# Side-chain swaps in a minibinder against a bacterial nucleotidyltransferase

A glycine flanked by alanine, valine and leucine side chains marks the helical site studied here on a bacterial nucleotidyltransferase. A 63-residue minibinder lay across this site with two helices, and each trial altered the best design so far. All structures and binding changes described here came from computational prediction, and none was measured.

Target sequence: MALEKERLQKKYKKAIDALATLQEALVDLNESQTLAQCAQRDPERLYKTFRDSLVQRFEYTFDTTWKYLGEYLPAQGRILEIKTPKAIFRECLKAKLLSEKEVIQAIKMVDHRNLTAHGYDELLVEEISGSIPVYAVLLGALLLRAKITE

Starting binder sequence: NDDDKEDLKEMKALVERQLELAKNMEETSSGSNPEEVKILKSLLSQFYKELEEAEAEASKESQ

Folding the sequences together gives this model.
Amino acid sequence: MALEKERLQKKYKKAIDALATLQEALVDLNESQTLAQCAQRDPERLYKTFRDSLVQRFEYTFDTTWKYLGEYLPAQGRILEIKTPKAIFRECLKAKLLSEKEVIQAIKMVDHRNLTAHGYDELLVEEISGSIPVYAVLLGALLLRAKITE
Amino acid sequence: NDDDKEDLKEMKALVERQLELAKNMEETSSGSNPEEVKILKSLLSQFYKELEEAEAEASKESQ
């Protein structure tokens, strides 16, 4: 009981820390053109560097969050027949951790995460990065709603 | 409890910055789907409200 709760709290903190880095990457990308001008750097190259960092932070935050939820939901007495991201987010809907509108976005997020694992071209990475602001809010809201109480 | 309050303050600051980013996305109208910006603003508003509620609950614990 106490060791199990402590392990769950460590996973929660890992996901929270990951979310903070994702949010920092969103700010950095938004400021990339101003920073390029100030540093006399190529703005397109700097944008793409920050965009790649953003995608990596999203992947890490997505992974740490759904893995945390995969431990959190059973600890709350829920039965997970399978531990896949989509199954976990659908269980979050049943647990009222996500609304119907939010679960639609969560499923889109899973599809985008899977695409990042297989490599992507410029059009796809731009599409994914454009959606990451929505995903970051969704992941943050999930972590707030699924916070372990002492 | 001080760690919980600090986490909530940090998350709230992140949401405030995301609201600013969403405003910038609307003003530039570049690279962003209008429907996605509308979704983002809706989710941010709900998340911010939930954070304020969580802060209020944390304050009750310290009485």
């Amino acid at each position: 009981m106490a060791l199990e709760k402590e392990r769950l709290q460590k996973k929660y903190k890992k996901a929270i820390d990951a979310l903070a880095t994702l949010q920092e990457a969103l700010v950095d990308l938004n400021e990339s053109q101003t920073l390029a001008q100030c540093a006399q750097r190529d703005p397109e190259r700097l944008y793409k560097t920050f965009r790649d960092s953003l995608v990596q932070r999203f992947e890490y935050t997505f992974d740490t969050t759904w893995k945390y939820l995969g431990e959190y939901l059973p600890a709350q007495g829920r039965i997970l027949e399978i531990k896949t991201p989509k199954a976990i987010f659908r269980e979050c809907l049943k647990a009222k951790l996500l609304s119907e509108k939010e679960v639609i976005q969560a499923i889109k997020m899973v599809d985008h995460r899977n695409l990042t694992a297989h490599g992507y071209d410029e059009l796809l990475v731009e599409e994914i990065s454009g959606s990451i602001p929505v995903y970051a809010v969704l992941l943050g809201a999930l972590l707030l709603r699924a916070k372990i109480t002492e | 409890n001080d760690d919980d309050k600090e986490d909530l303050k940090e998350m709230k600051a992140l949401v405030e910055r995301q609201l600013e980013l969403a405003k910038n996305m609307e003003e530039t109208s570049s690279g962003s789907n209008p429907e996605e910006v509308k979704i983002l603003k809706s989710l941010l508003s709900q998340f911010y409200k939930e954070l304020e509620e969580a802060e209020a609950e944390a304050s009750k614990e310290s009485q």

Every swap refers to the binder.

## The hydrophobic patch and its polar neighbors

Trial 1 combined p.Leu21Ile in helix 1 with p.Phe47Leu in helix 2. Leu21 had touched target Asn30, while Phe47 had covered target Val137, Gly140, Ala141 and Leu144. With both swaps in place, predicted binding stayed level, and neither was kept. Ile21 added target Val27, whereas Leu47 no longer reached Leu144. Either both hydrophobic replacements were tolerated or their effects offset each other.

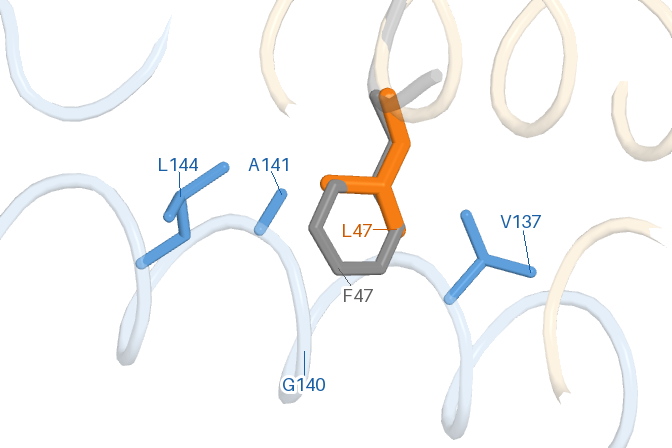
The p.Phe47Leu swap beside target Val137, Gly140, Ala141 and Leu144, with the old side chain gray, the new one orange and target residues blue. Throughout, dashed lines are the polar contacts of just the one model drawn; the description keeps to bonds found in a majority of the models.

Trial 2 paired p.Gln18Met with p.Glu50Arg. Binder Gln18 had rested against target Leu26, and Glu50 had formed a salt bridge with target Arg145. The predicted effect on binding was strongly negative, and the pair was dropped. The variant could not be placed reliably on the target. Repulsion between Arg50 and Arg145 was a plausible cause, although the methionine may also have contributed.

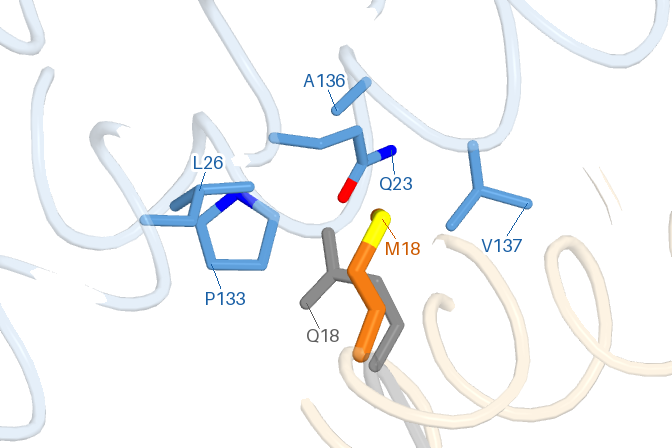
The p.Gln18Met swap, overlaid on the earlier design's pose, near target Gln23, Leu26, Pro133, Ala136 and Val137.

Trial 3 made the single swap p.Gln18His, again replacing the glutamine that touched target Leu26. When it was modeled, the complex was destabilized, so glutamine stayed. His18 kept Leu26 and added target Val137. Binder Asp7 also gained a salt bridge to target Lys147, and Met11 reached target Leu143 and Leu144. These gains did not explain the decline, though a rigid ring may have fitted less well than a flexible amide.

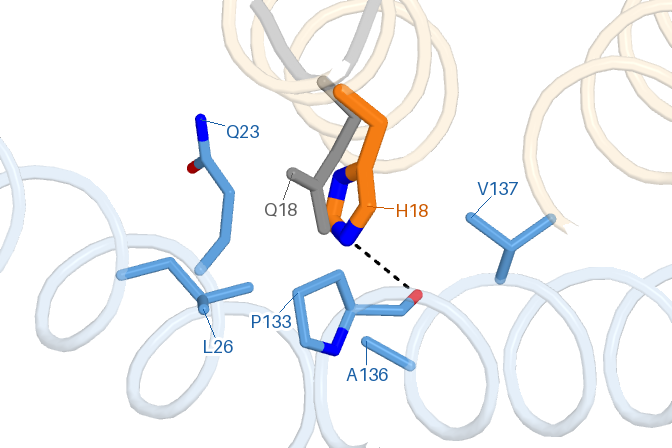
The p.Gln18His swap among target Gln23, Leu26, Pro133, Ala136 and Val137.

Trial 4 introduced p.Glu50Asp and p.Leu51Gly, at the binder residues that met target Arg145 and Leu144, respectively. The pair appeared highly unfavorable to predicted binding and was discarded. No dependable binding arrangement emerged. Aspartate keeps the negative charge but has a shorter reach, while glycine removes a hydrophobic side chain and tends to loosen helices. Either change could have been responsible.

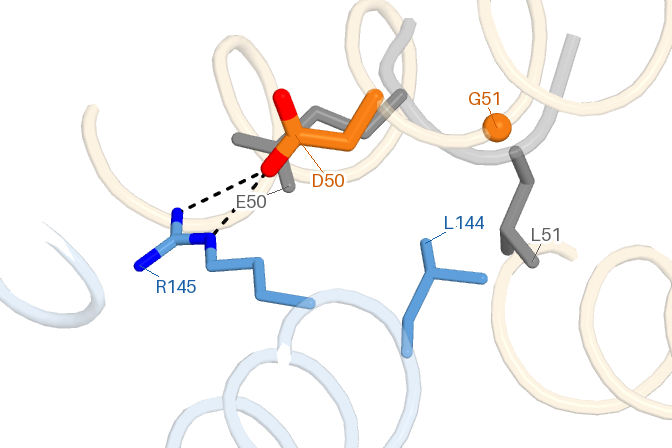
The p.Glu50Asp and p.Leu51Gly swaps opposite target Leu144 and Arg145.

## Polar contacts at the rim

Trial 5 tested p.Glu36Ala in helix 2, where the glutamate had lain against target Ser131 and hydrogen-bonded to it. Built from the best design so far, this variant was predicted to be the weaker binder and was set aside. Ala36 only grazed target Val134. A methyl group can neither reach as far nor accept a hydrogen bond, which probably cost the binder its hold on this edge.

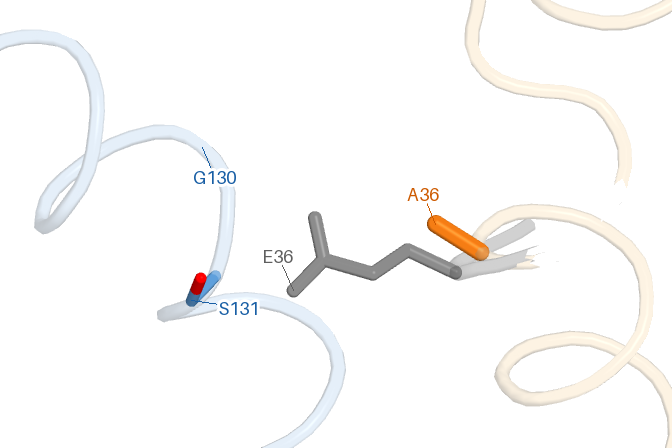
The p.Glu36Ala swap next to target Gly130 and Ser131.

Trial 6 made p.Arg17Met in helix 1. The arginine had leaned on target Val27 and formed a salt bridge with target Glu31. The variant was predicted to bind about as well as the best design so far and was not adopted. Met17 retained Val27 without the salt bridge, suggesting that this charge pair added little, as is common for pairs exposed to water.

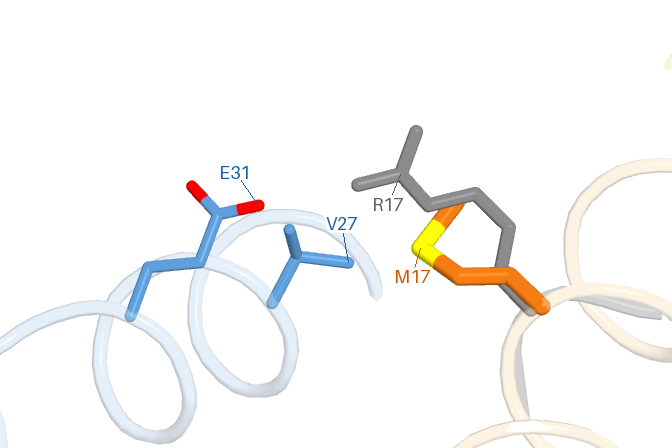
The p.Arg17Met swap facing target Val27 and Glu31.

## The surface around target Val137

Trial 7 joined p.Leu44Tyr to p.Leu51Gly. The two binder leucines had contacted target Val137 and Leu144, respectively. With these swaps in place, predicted binding fell sharply, and both leucines were retained. The position of the bound variant was uncertain. Tyrosine may have crowded Val137, but the glycine had also been present in the steep decline of trial 4, so the ring could not be singled out.

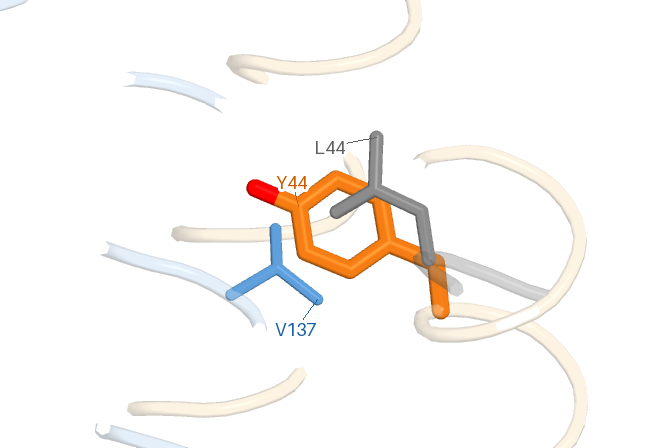
The p.Leu44Tyr swap beside target Val137.

Trial 8 combined p.Leu44Met, at the contact with target Val137, and p.Glu50Gln, at the salt bridge with target Arg145. The computed effect on binding was severely negative, and neither swap was carried forward. Again, no trustworthy complex was obtained. Glutamine nearly matches glutamate in shape but lacks its charge, so the result was consistent with a need for that salt bridge. A poor fit of Met44 remained equally possible.

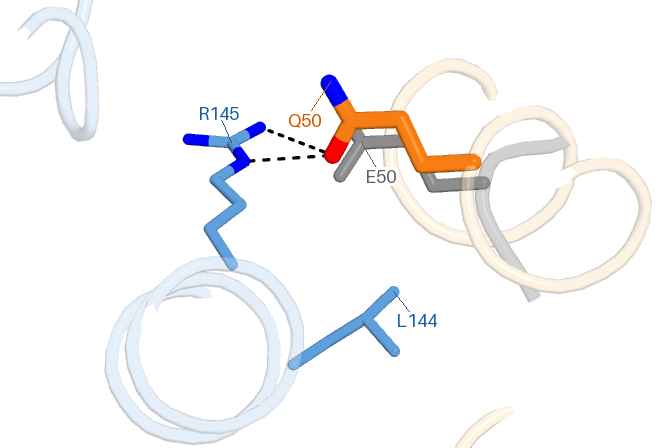
The p.Glu50Gln swap near target Leu144 and Arg145.

Trial 9 enlarged the ring over target Val137, Gly140, Ala141 and Leu144 through p.Phe47Trp. In the model, the complex became less stable, and phenylalanine remained. Trp47 touched the same residues. Elsewhere, binder Asp7 and Glu10 formed salt bridges with target Lys147 and Lys13, respectively, and Met11 reached target Leu143. The contacts alone did not account for the loss. The shallow space over Gly140 may have suited phenylalanine or leucine better than a bulky indole.

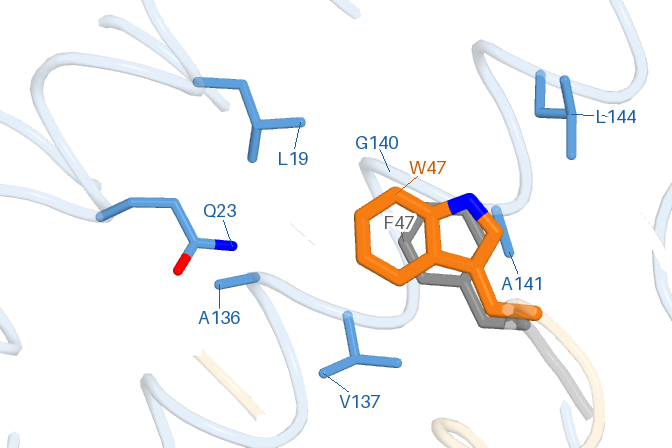
The p.Phe47Trp swap with target Leu19, Gln23, Ala136, Val137, Gly140, Ala141 and Leu144.

Trial 10 applied p.Leu40Ala to the helix 2 leucine that sat on target Pro133 and Val134. The swap appeared very unfavorable to computed binding and was rejected. Ala40 still touched both residues, and binder Glu36 gained target Val134. However, Glu36 lost its hydrogen bond to target Ser131, Ile39 left target Gln105, and Phe47 left target Val137. Hydrophobic bulk at position 40 therefore seemed to help seat the whole helix.

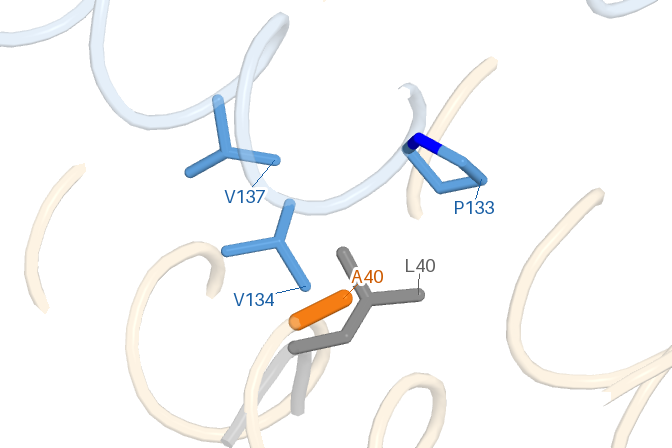
The p.Leu40Ala swap above target Pro133, Val134 and Val137.

Trial 11 paired p.Leu21Met with p.Leu44Phe, replacing leucines that had touched target Asn30 and Val137, respectively. This variant was predicted to be a far weaker binder than the best design so far and was abandoned. Its placement on the target was unresolved. Every replacement of Leu44 had now accompanied a large decline, hinting at a snug fit against Val137, but each had come with a second swap.

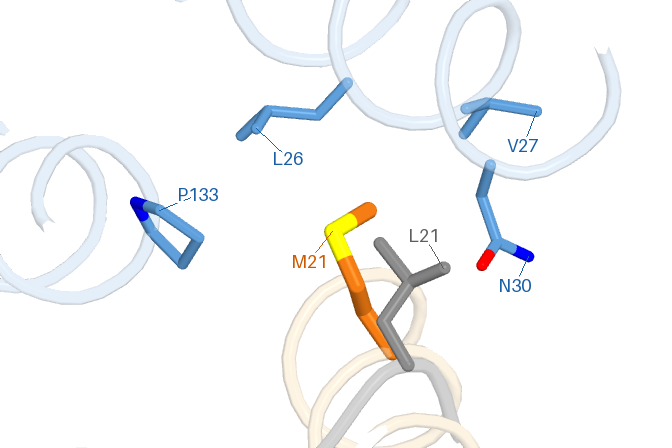
The p.Leu21Met swap among target Leu26, Val27, Asn30 and Pro133.

## Helix 1 and the adjoining Pro133 surface

Trial 12 introduced p.Glu6Gln and p.Met11Leu. Binder Glu6 had made no consistent contact with the target, whereas Met11 had touched target Ile16 and Gly140. The variant was predicted to be a better binder and became the best design so far. Leu11 kept both contacts and added target Leu144, while Gln6 only brushed target Lys13. Binder Asp7, Glu10 and Leu14 also came to rest on target Tyr12, Ile16 and Leu19, respectively. A branched leucine may have settled helix 1 more closely, although its contribution was not separated from that of Gln6.

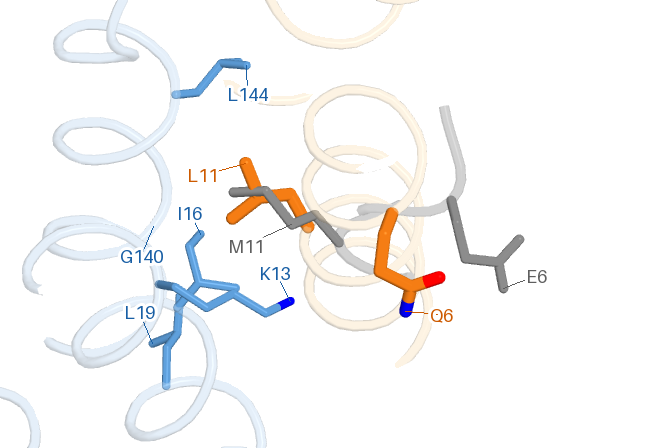
The p.Met11Leu and p.Glu6Gln swaps with target Lys13, Ile16, Leu19, Gly140 and Leu144.

Trial 13 made p.Gln18Asn in this updated design, where binder Gln18 had hydrogen-bonded to target Gln23 and lain against Gln23, Pro133 and Val137. With asparagine in place, predicted binding held about level, and the swap was not kept. Asn18 preserved the hydrogen bond and the Val137 contact, though binder Phe47 lost Val137. In this setting, the shorter amide apparently did most of the same work.

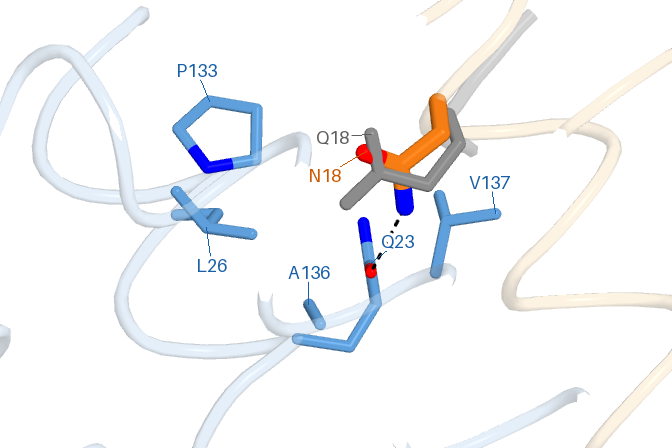
The p.Gln18Asn swap near target Gln23, Leu26, Pro133, Ala136 and Val137.

Trial 14 tested p.Leu40Met at a leucine that by then touched target Pro133, Val134 and Val137. The predicted effect on binding was positive, and the swap joined the best design so far. Met40 retained Pro133 and Val137, while binder Glu36 picked up Val134, Met25 reached Pro133, and Asp7 met target Ile16. In exchange, Asp7 lost a salt bridge to target Lys13, Leu11 left target Gly140, and Phe47 left Val137. Methionine probably supplied the bulk that alanine had lacked, with more freedom than leucine to adapt to the surface.

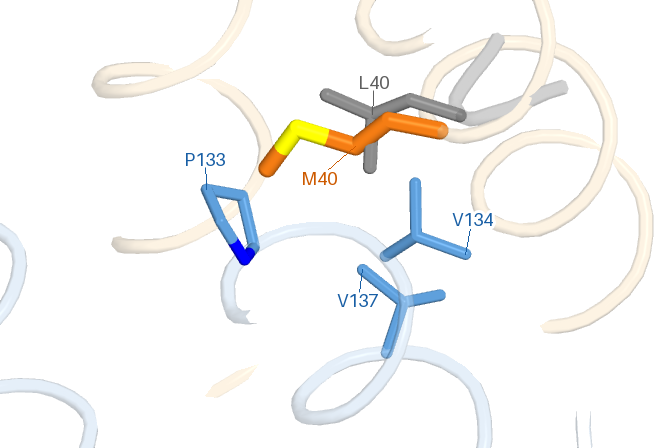
The p.Leu40Met swap above target Pro133, Val134 and Val137.

Trial 15 placed p.Asp4Tyr near the start of helix 1, where the aspartate had touched target Lys147 and formed a salt bridge with it. When this swap was modeled, the stability of the complex was essentially unaffected, and aspartate stayed. Tyr4 still lay against Lys147. Contact between the ring and the lysine chain may have compensated for the lost charge pair, or that pair may have mattered little.

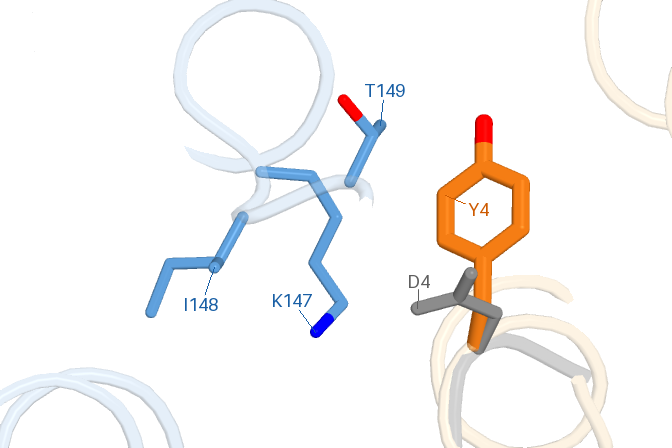
The p.Asp4Tyr swap beside target Lys147, Ile148 and Thr149.

Trial 16 repeated p.Gln18Asn with Met40 present. Here binder Gln18 had touched target Gln23 and Val137 and hydrogen-bonded to the backbone of target Ala136. This time the swap appeared unfavorable to predicted binding, and it was dropped. Asn18 kept Val137 but hydrogen-bonded to Gln23 instead. Binder Glu36 lost a salt bridge to target Lys108, and Asp7 traded target Ile16 for a salt bridge with Lys13. Asparagine was probably too short to reach the Ala136 backbone, a bond that glutamine had not been making in trial 13.

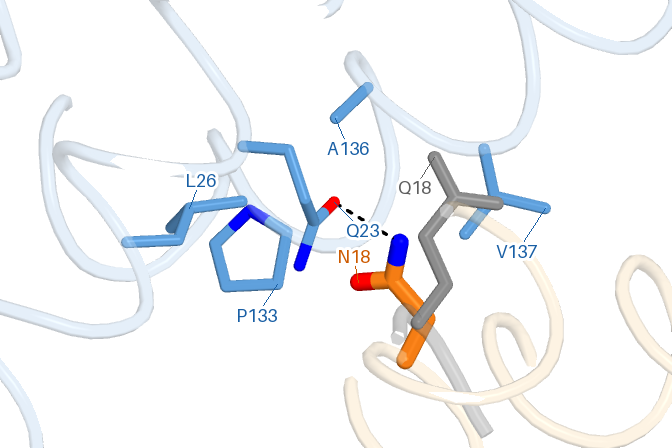
The p.Gln18Asn swap in the Met40 design, near target Gln23, Leu26, Pro133, Ala136 and Val137.

## The interface as a whole

The best design overall came from trial 14 and carried p.Glu6Gln, p.Met11Leu and p.Leu40Met. It was predicted to bind far better than the starting design, with a confidently modeled interface.

Final binder sequence: NDDDKQDLKELKALVERQLELAKNMEETSSGSNPEEVKIMKSLLSQFYKELEEAEAEASKESQ

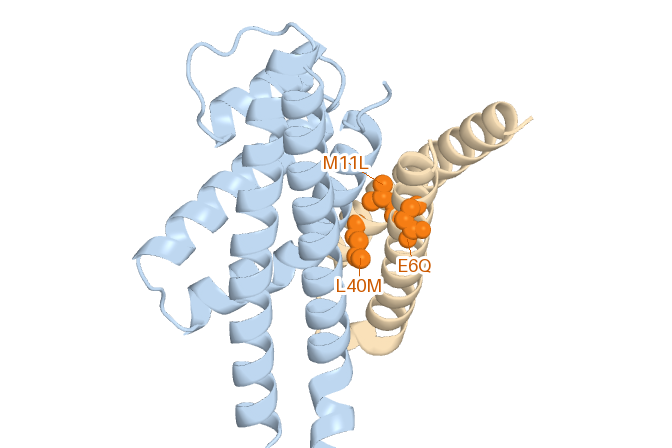
The whole final complex, with the target pale blue, the binder pale orange and the side chains that differ from the start as orange spheres.

The predictions favored a hydrophobic binder face fitted to the target stretch from Pro133 to Leu144. Position 40 needed a substantial nonpolar side chain, with methionine preferred to leucine and alanine far behind. Position 47 favored phenylalanine over tryptophan, and leucine was tolerated alongside p.Leu21Ile. Leucine at position 11, introduced together with Gln6, extended the packing to target Leu144. Leucines at 44 and 51 were the safest choices, although both were altered only in pairs.

Around that face, the predictions favored glutamine at binder position 18, long enough to reach the target Ala136 backbone, and glutamate at 36, facing target Ser131 and Lys108. Glutamate at 50, opposite target Arg145, also looked worth preserving, again on paired evidence alone. The charges at positions 4 and 17 could be exchanged with little predicted effect. The changes to avoid were alanine at 36 or 40, histidine or a shortened amide at 18, tryptophan at 47 and, more tentatively, glycine at 51 or any replacement of Leu44 or Glu50.